Biochemist: The target is a gammaproteobacterial protein containing a glutathione S-transferase subfamily 4 C-terminal domain: MRSDLMPIREERPTDVVFAGAKKAPLTAEGKASAEKLFAMAEHLLVLGQPNLFGEWCIADTDLALMINRLVLHGDEVPERLVDYATFQWQRASVQRFIALSAKQSG

The starting binder is a nanobody: QVQLVESGGALVQPGGSLRLSCAASGFTDDTHYDRWYRQAPGKEREWVAGIAVPGGSTSYEDSVEGRFTISRDDARNTVYLQMNSLKPEDTAVYYCTKLTFDYSGYRFEYYWGQGTQVTVSS

A model of the two together, with the target as the first chain:
Amino acid sequence: MRSDLMPIREERPTDVVFAGAKKAPLTAEGKASAEKLFAMAEHLLVLGQPNLFGEWCIADTDLALMINRLVLHGDEVPERLVDYATFQWQRASVQRFIALSAKQSG
Amino acid sequence: QVQLVESGGALVQPGGSLRLSCAASGFTDDTHYDRWYRQAPGKEREWVAGIAVPGGSTSYEDSVEGRFTISRDDARNTVYLQMNSLKPEDTAVYYCTKLTFDYSGYRFEYYWGQGTQVTVSS
Repeated sequence: MRSDLMPIREERPTDVVFAGAKKAPLTAEGKASAEKLFAMAEHLLVLGQPNLFGEWCIADTDLALMINRLVLHGDEVPERLVDYATFQWQRASVQRFIALSAKQSG
Repeated sequence: QVQLVESGGALVQPGGSLRLSCAASGFTDDTHYDRWYRQAPGKEREWVAGIAVPGGSTSYEDSVEGRFTISRDDARNTVYLQMNSLKPEDTAVYYCTKLTFDYSGYRFEYYWGQGTQVTVSS
């Protein structure tokens, strides 16, 4: 991930995703980082398609996890990106990755 | 049993107002988003409005922004859609949905109500 997305990783760490941790409201840096993430994701997504490049790839997993840090915290996320991220999250391949990551966290 | 029950749909004149309600019961997983969708005859279901449960952020489809307001009553586990300045193109069956997340299995679940009919006609 680009360093300009580091505020999201810092302000919404993975315990938001795996343990439901509550964090402070996004700082100005966190909001700016989120806006960059959303602009990048919307630029890459083809209208009406569920995957970045037509078929599922590992980049879809990385993008979905990044967006779902915000979704699971309840931050403001564009509707199309909520749907994309939650759809990718439910795929069997992504669920296997999540299960492995949860074991390392716990 | 988990259940979502919509109410409040009616026949109204153009320019009129309605308030839809969505009562939720039986849910044990954390809600993350409540949403309203609508489906007009012969058309695909489309998203109308959403509210993030943590933090309360709201969002709206462009054609309803400024006219519709989504809100929650957490104590009653009920979601509302206040619809003002109704137009004939708002005629549809309106569905509420709930997106929950299960931290034991790390899965999202979508739940849908049965729908309530809104008809805007002179």

Numbering each chain sequentially, with no antibody scheme, how does it sit?

Structural biologist: All structures and outcomes here are computed, and none is backed by experiment. The binder's CDR3 lays aromatic side chains across the target's Phe18, Leu72, Thr86 and Trp89. CDR1 and CDR2 meet the target from Val71 to Glu76, while the binder's Arg35, Tyr37 and Trp47 gather around the target's Glu79.

Biochemist: In CDR3, Tyr103 lies against the target's Phe18, Ala19 and Gly20. The binder's Tyr106 contacts the target's Phe18, Ile98 and Ala102 and hydrogen-bonds to the Phe18 backbone. What happens with Y103R and Y106V?

Structural biologist: Predicted binding deteriorates sharply, and the mutant cannot be placed reliably. Losing both rings probably strips the cover from a nonpolar patch, though their shares cannot be separated.

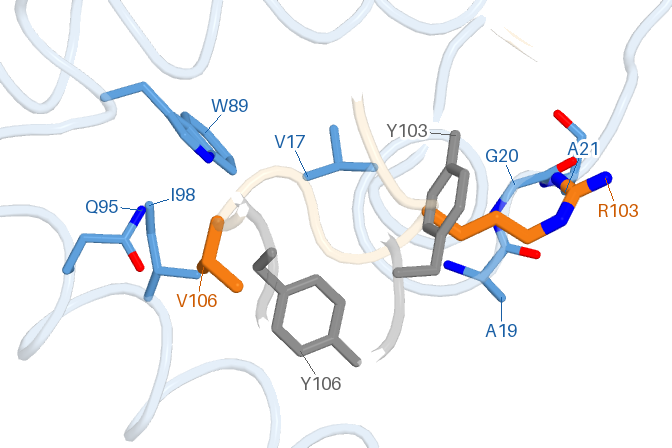
Y103R and Y106V laid onto the parent's pose, with old side chains gray, new ones orange and target residues, including Ala19, Gly20 and Ile98, blue. Here and below, any dashes link polar atoms that lie close in one sampled model; the text follows the consensus of the predictions, so the two can differ.

Biochemist: Next to that Tyr106, the binder's Arg107 rests on the target's Gln95. If we introduce Y106F and R107Y, should we expect improvement?

Structural biologist: No, expect a large decline, with no convincing complex. Phenylalanine lacks the hydroxyl that bonds to the target's Phe18 backbone, but replacing the arginine could also be responsible.

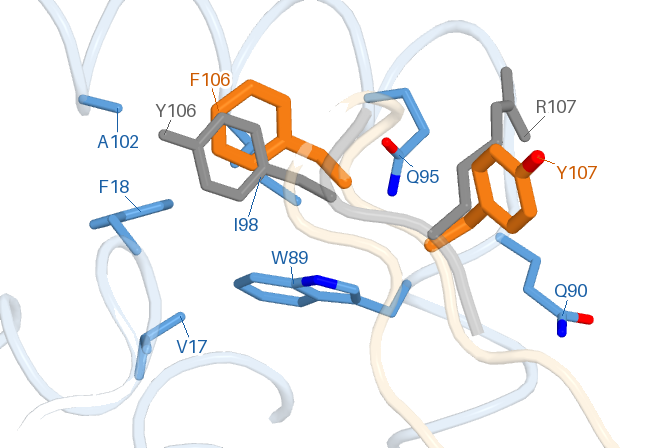
Y106F and R107Y near the target's Phe18, Gln95 and Ile98.

Biochemist: Gly105 in CDR3 only grazes the target's Gln95. How does G105T affect the favourability of binding?

Structural biologist: It is predicted to go up, so this mutant becomes the parent. Threonine also just grazes Gln95, so contacts don't explain the gain. It may make the loop less flexible.

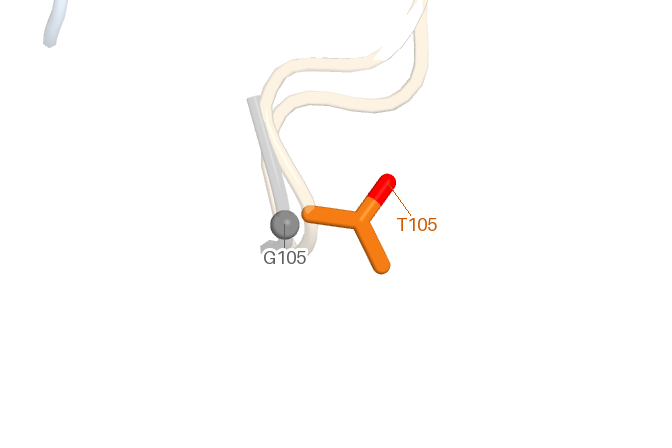
G105T, with no target residue close enough to be drawn.

Biochemist: Ala52 in CDR2 touches the target's Gly74, and Phe101 in CDR3 sits against the target's Leu72 and Trp89. Do A52H and F101K hurt?

Structural biologist: Yes, predicted binding suffers badly, and no dependable pose emerges. Lysine may bring charge onto a hydrophobic surface, or histidine may crowd the target's loop.

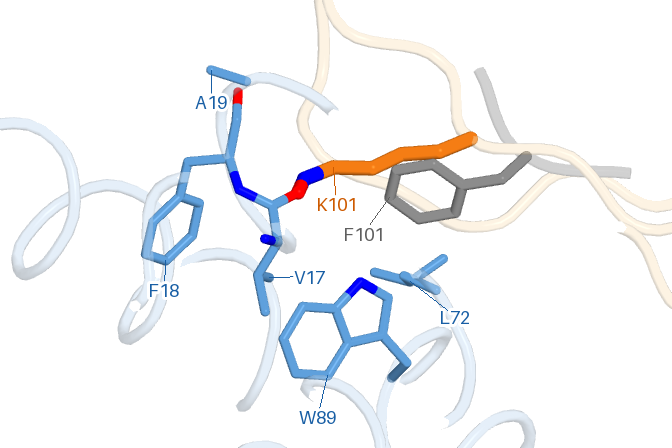
F101K beside the target's Phe18, Leu72 and Trp89.

Biochemist: His32 in CDR1 contacts the target's Leu72 and hydrogen-bonds to its backbone. What is the predicted effect of H32L?

Structural biologist: Positive, and it is carried forward. Leucine gives up the hydrogen bond but stays against Leu72, which plausibly suits a nonpolar partner. Elsewhere, the binder's Tyr103 gains a bond to the target's Val16 backbone, while its Ala52 eases off the target's Gly74.

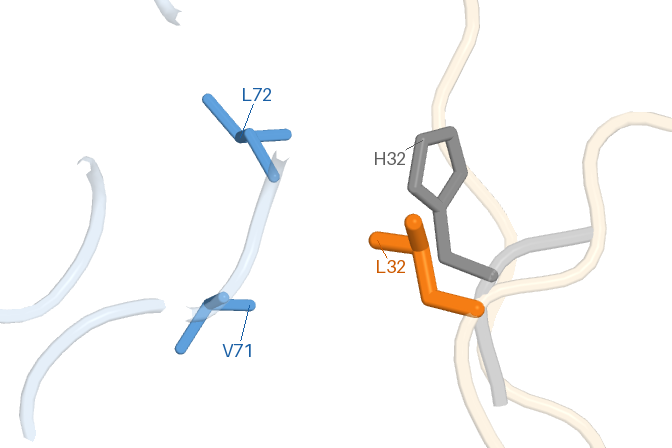
H32L beside the target's Val71 and Leu72.

Biochemist: Tyr33 in CDR1 touches the target's Val71 and Val82 and bonds to its Asp75 backbone. Thr58 in CDR2 brushes the target's Glu76. What happens with Y33Q and T58G?

Structural biologist: Predicted binding stays about level, and the parent stands. Glutamine keeps only the Val82 contact. The binder's Tyr37 loses its bond to the target's Glu79, while its Ser57 trades packing for a backbone hydrogen bond to the target's Glu76, perhaps compensating in part.

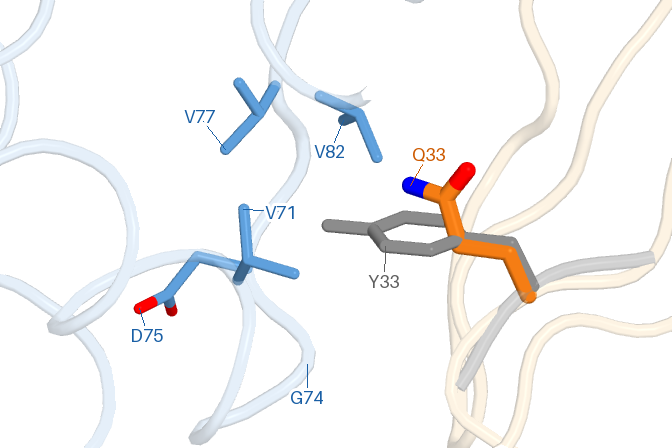
Y33Q among the target's Val71, Asp75 and Val82.

Biochemist: Arg35 in CDR1 lies along the target's Glu79 and forms a salt bridge with its Asp83. The binder's Tyr103 now spans the target from Val16 to Gly20. Should R35H with Y103R improve things?

Structural biologist: No, expect a steep decline, without a reliable pose. Histidine is shorter and mostly neutral, so it probably cannot keep the salt bridge, though losing the tyrosine may matter as much.

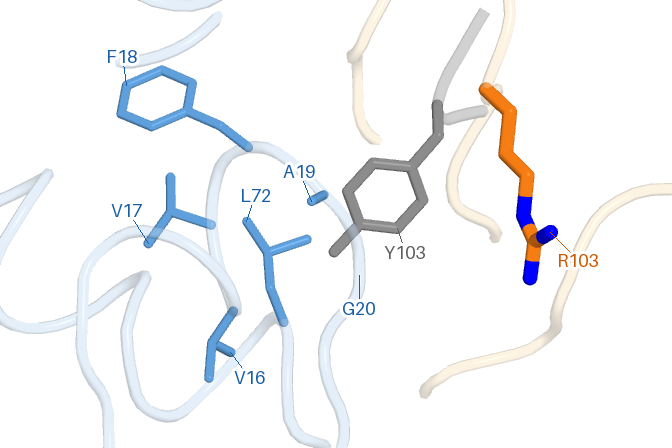
Y103R laid onto the parent's pose, near the target's Val16, Phe18 and Gly20.

Biochemist: In CDR2, Val53 makes no lasting contact and Pro54 touches the target's Gly74. How does favourability respond to V53G and P54A?

Structural biologist: It rises in the prediction, and both mutations join the parent. Ala54 fits against the target's His73 and Gly74, with a backbone-to-backbone hydrogen bond to Gly74. The binder's Tyr33 adds contacts with that loop, and its Asp30 gains a salt bridge to the target's Lys22. Alanine has the amide hydrogen that proline lacks, and glycine may let CDR2 settle closer, but neither is tested alone.

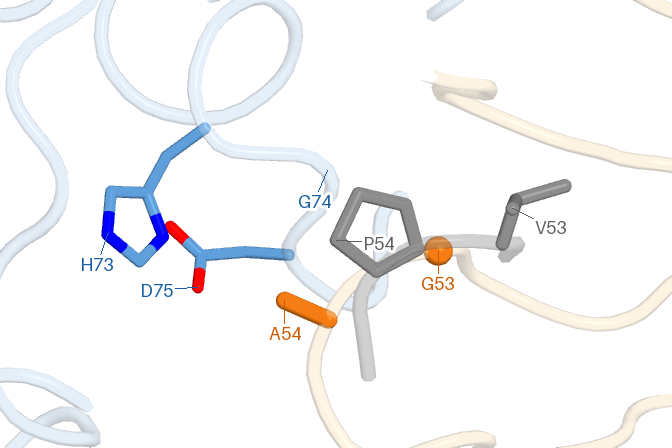
V53G and P54A beside the target's His73, Gly74 and Asp75.

Biochemist: The binder's Tyr103 still bonds to the target's Val16 backbone and covers its Phe18, Ala19 and Gly20. Does Y103E hurt?

Structural biologist: Yes, it weakens predicted binding. Glutamate retains only a glancing contact with Gly20. A short, charged side chain seems a poor substitute for a ring that covers the patch and holds a hydrogen-bond donor at its tip.

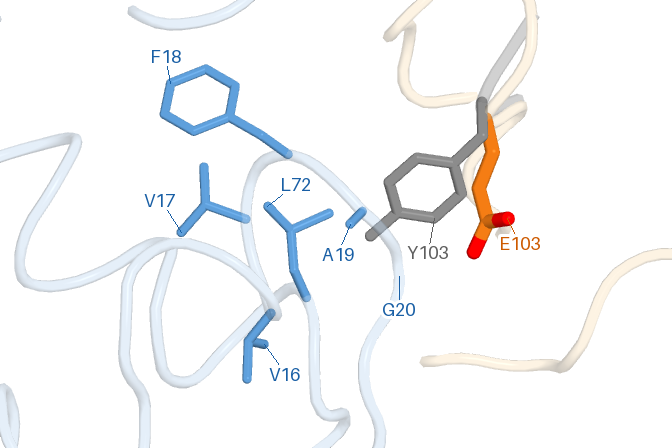
Y103E near the target's Val16, Phe18, Ala19 and Gly20.

Biochemist: The binder's Ala52 now skims the target's Gly74, Asp75 and Glu76, and Leu99 in CDR3 scarcely reaches the target's Val82 and Thr86. What is the expected effect of A52N with L99Y?

Structural biologist: Neutral, so neither is kept. Asparagine bonds to the Gly74 backbone and contacts Asp75 and Glu76. Tyrosine meets Val82 and bonds to the target's Asp83. However, the binder's Tyr33 loses its packing against Asp75 and its Tyr110 loses a bond to Asp83, so the new contacts may simply replace old ones.

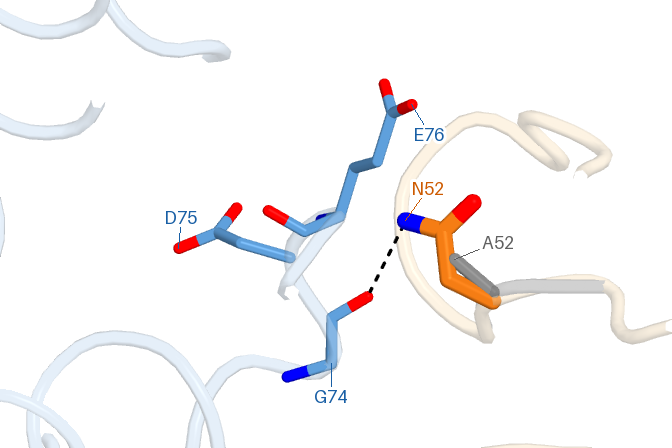
A52N beside the target's Gly74, Asp75 and Glu76.

Biochemist: Phe108 in CDR3 nestles among the target's Asn68, Val71, Leu72, Thr86 and Trp89, its backbone bonded to the target's Gln90. The binder's Tyr106 covers the target's Phe18, Ile98 and Ala102. What happens with Y106R and F108V?

Structural biologist: Binding is predicted to deteriorate. Arginine keeps only a backbone bond to Trp89, and valine only Thr86 and the Gln90 bond. The binder's Tyr103 also loses most of its contacts. Neither replacement appears to match the surface of a ring.

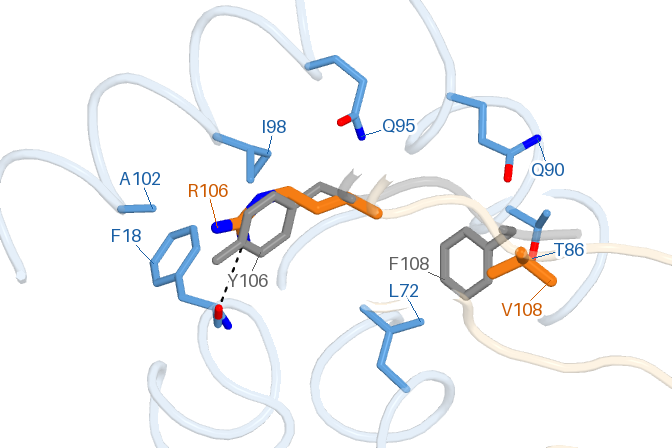
Y106R and F108V near the target's Phe18, Leu72, Thr86 and Ile98.

Biochemist: With the parent's Phe108 in that pocket and its Tyr103 on the target's Phe18 patch, should we expect improvement from Y103R and F108H?

Structural biologist: No, expect a large decline. Arginine bonds to the backbones of the target's Val16, Val17 and Leu72, but packs only against its Gly20. Histidine contacts the target's Thr86, Trp89 and Gln90 while losing Asn68, Val71 and Leu72. The extra hydrogen bonds apparently fail to repay the lost packing.

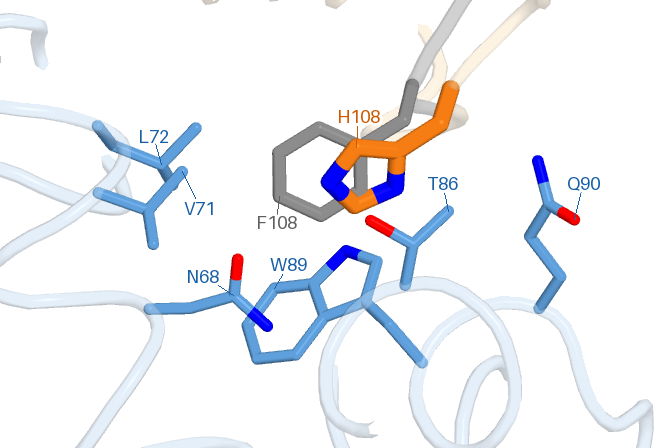
F108H among the target's Asn68, Leu72, Thr86 and Trp89.

Biochemist: How is favourability affected by F108G alone, which removes the side chain from that pocket?

Structural biologist: The computed favourability falls a long way. Only the backbone bond to the target's Gln90 survives there, and the binder's Tyr106 and Tyr110 lose bonds to the target's Trp89 and Thr86, respectively. The ring probably both fills the pocket and steadies its neighbours.

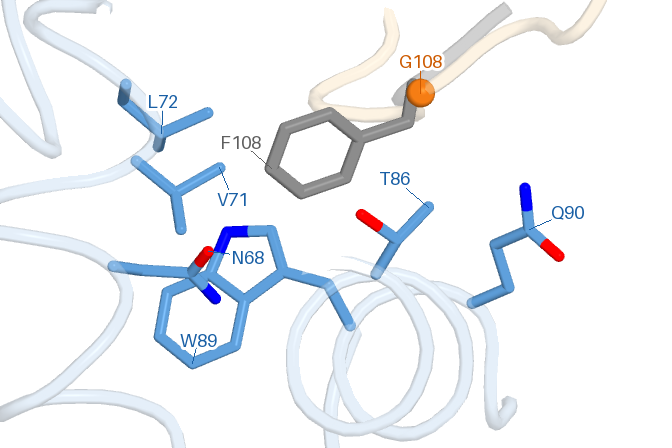
F108G among the target's Val71, Leu72, Trp89 and Gln90.

Biochemist: Near Phe108 in CDR3, Tyr110 hydrogen-bonds to the target's Asp83 and Thr86 and leans on the latter. Do F108L and Y110H hurt?

Structural biologist: Yes, modelled binding is weaker. Leucine holds the target's Thr86, Trp89 and Gln90 but misses Asn68, Val71 and Leu72, and histidine makes no persistent contact. An underfilled pocket or the lost hydrogen bonds could account for it.

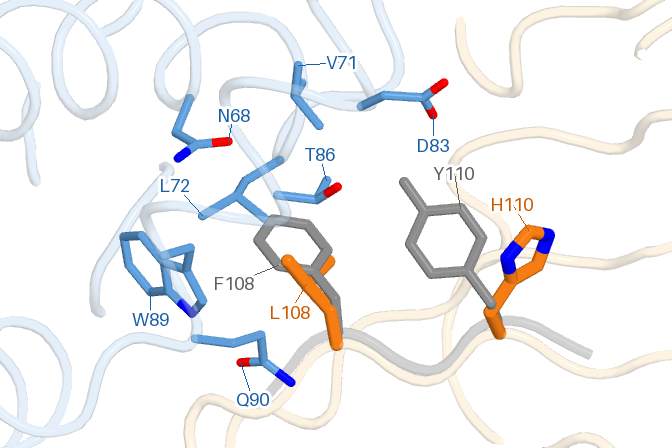
F108L and Y110H near the target's Leu72, Asp83, Thr86 and Trp89.

Biochemist: The binder's Phe101 touches the target's Leu72 and Trp89. What is the predicted effect of pairing F101I with that same Y110H?

Structural biologist: Neutral, and the parent stays. Isoleucine keeps Leu72 but loses Trp89, and histidine again finds no steady partner. That tolerance suggests F108L is the main cost in the previous mutant.

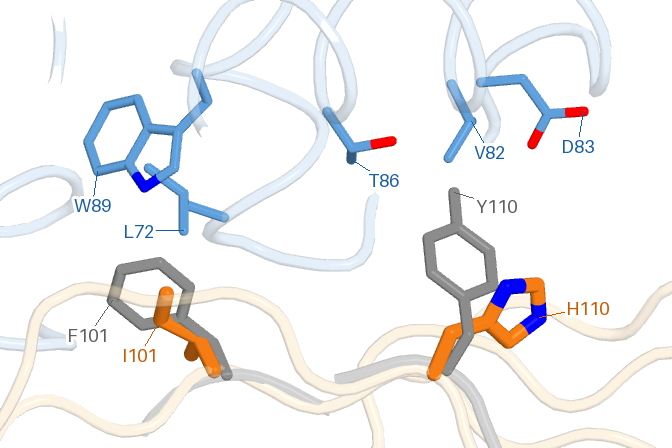
F101I and Y110H near the target's Leu72, Asp83, Thr86 and Trp89.

Biochemist: Back at the binder's Ala52, in light contact with the target's loop from Gly74 to Glu76, what happens with A52S?

Structural biologist: Binding is expected to stay level, so it isn't adopted. Serine skims the same residues, and its hydroxyl seems to add nothing useful.

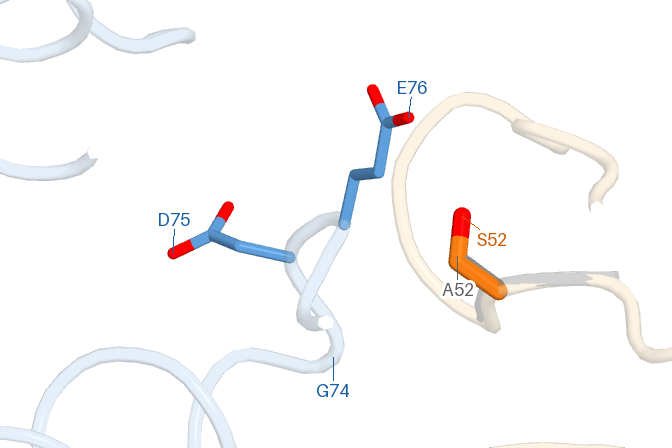
A52S beside the target's Gly74, Asp75 and Glu76.

Biochemist: The parent retains Phe108 in the pocket and Tyr110 bonded to the target's Asp83 and Thr86. Should F108L with Y110V improve it?

Structural biologist: No, expect a severe decline. Leucine reaches the target's Leu72, Thr86 and Trp89, but valine makes no stable contact, and the binder's Arg107 leaves the target's Gln95. The drop exceeds that of F108L with Y110H, suggesting that a small, branched side chain supports this loop less well than a ring.

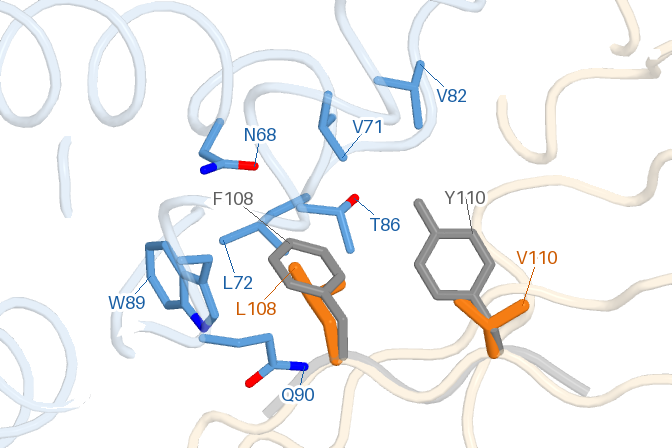
F108L and Y110V near the target's Leu72, Val82, Thr86 and Trp89.

Biochemist: And how does favourability change with Y110D alone, replacing that tyrosine beside the target's Asp83 and Thr86?

Structural biologist: It is predicted to drop sharply, leaving no trustworthy pose. Lost hydrogen bonds are unlikely to be the whole cause, since histidine loses them too. Aspartate probably adds repulsion from Asp83.

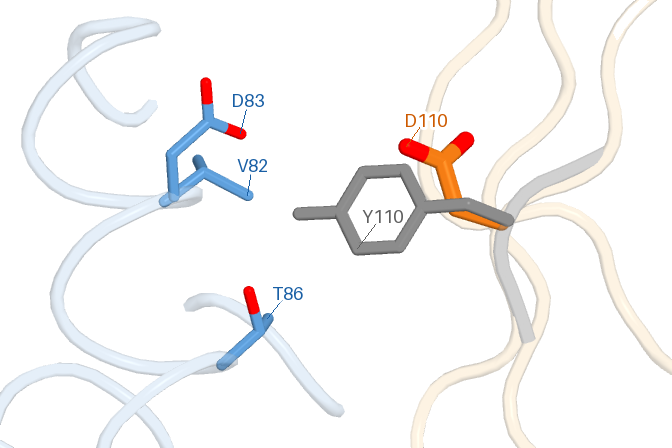
Y110D laid onto the parent's pose, near the target's Val82, Asp83 and Thr86.

Biochemist: Which design comes out best overall?

Structural biologist: The one carrying H32L, V53G, P54A and G105T. Its interface is modelled with confidence, and its predicted binding is far better than the start's: QVQLVESGGALVQPGGSLRLSCAASGFTDDTLYDRWYRQAPGKEREWVAGIAGAGGSTSYEDSVEGRFTISRDDARNTVYLQMNSLKPEDTAVYYCTKLTFDYSTYRFEYYWGQGTQVTVSS

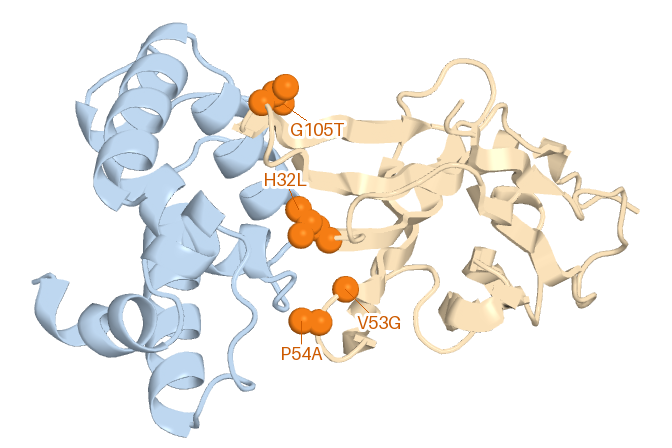
The final complex, with the target pale blue, the binder pale orange and side chains that differ from the start as orange spheres.

Biochemist: So what does this target want from a binder?

Structural biologist: The predictions favour an aromatic CDR3. The clearest cases are the binder's Phe108, in the pocket lined by the target's Leu72 and Trp89, and its Tyr103, over the target's Phe18 to Gly20. The binder's Tyr106 also looks important, as does its Arg35 facing the target's Glu79 and Asp83, though both are changed only in double mutants.

Around that core, they favour binder leucine at 32, threonine at 105, and glycine and alanine together at 53 and 54, where the backbone can meet the target's Gly74. Position 101 appears to accept isoleucine, 110 histidine, 33 glutamine, and 52 a small polar residue, all without gain. They argue against shrinking the side chain at 108, putting charge at 103, or placing valine or aspartate at 110, and against giving up nonpolar packing in CDR3 merely to add hydrogen bonds.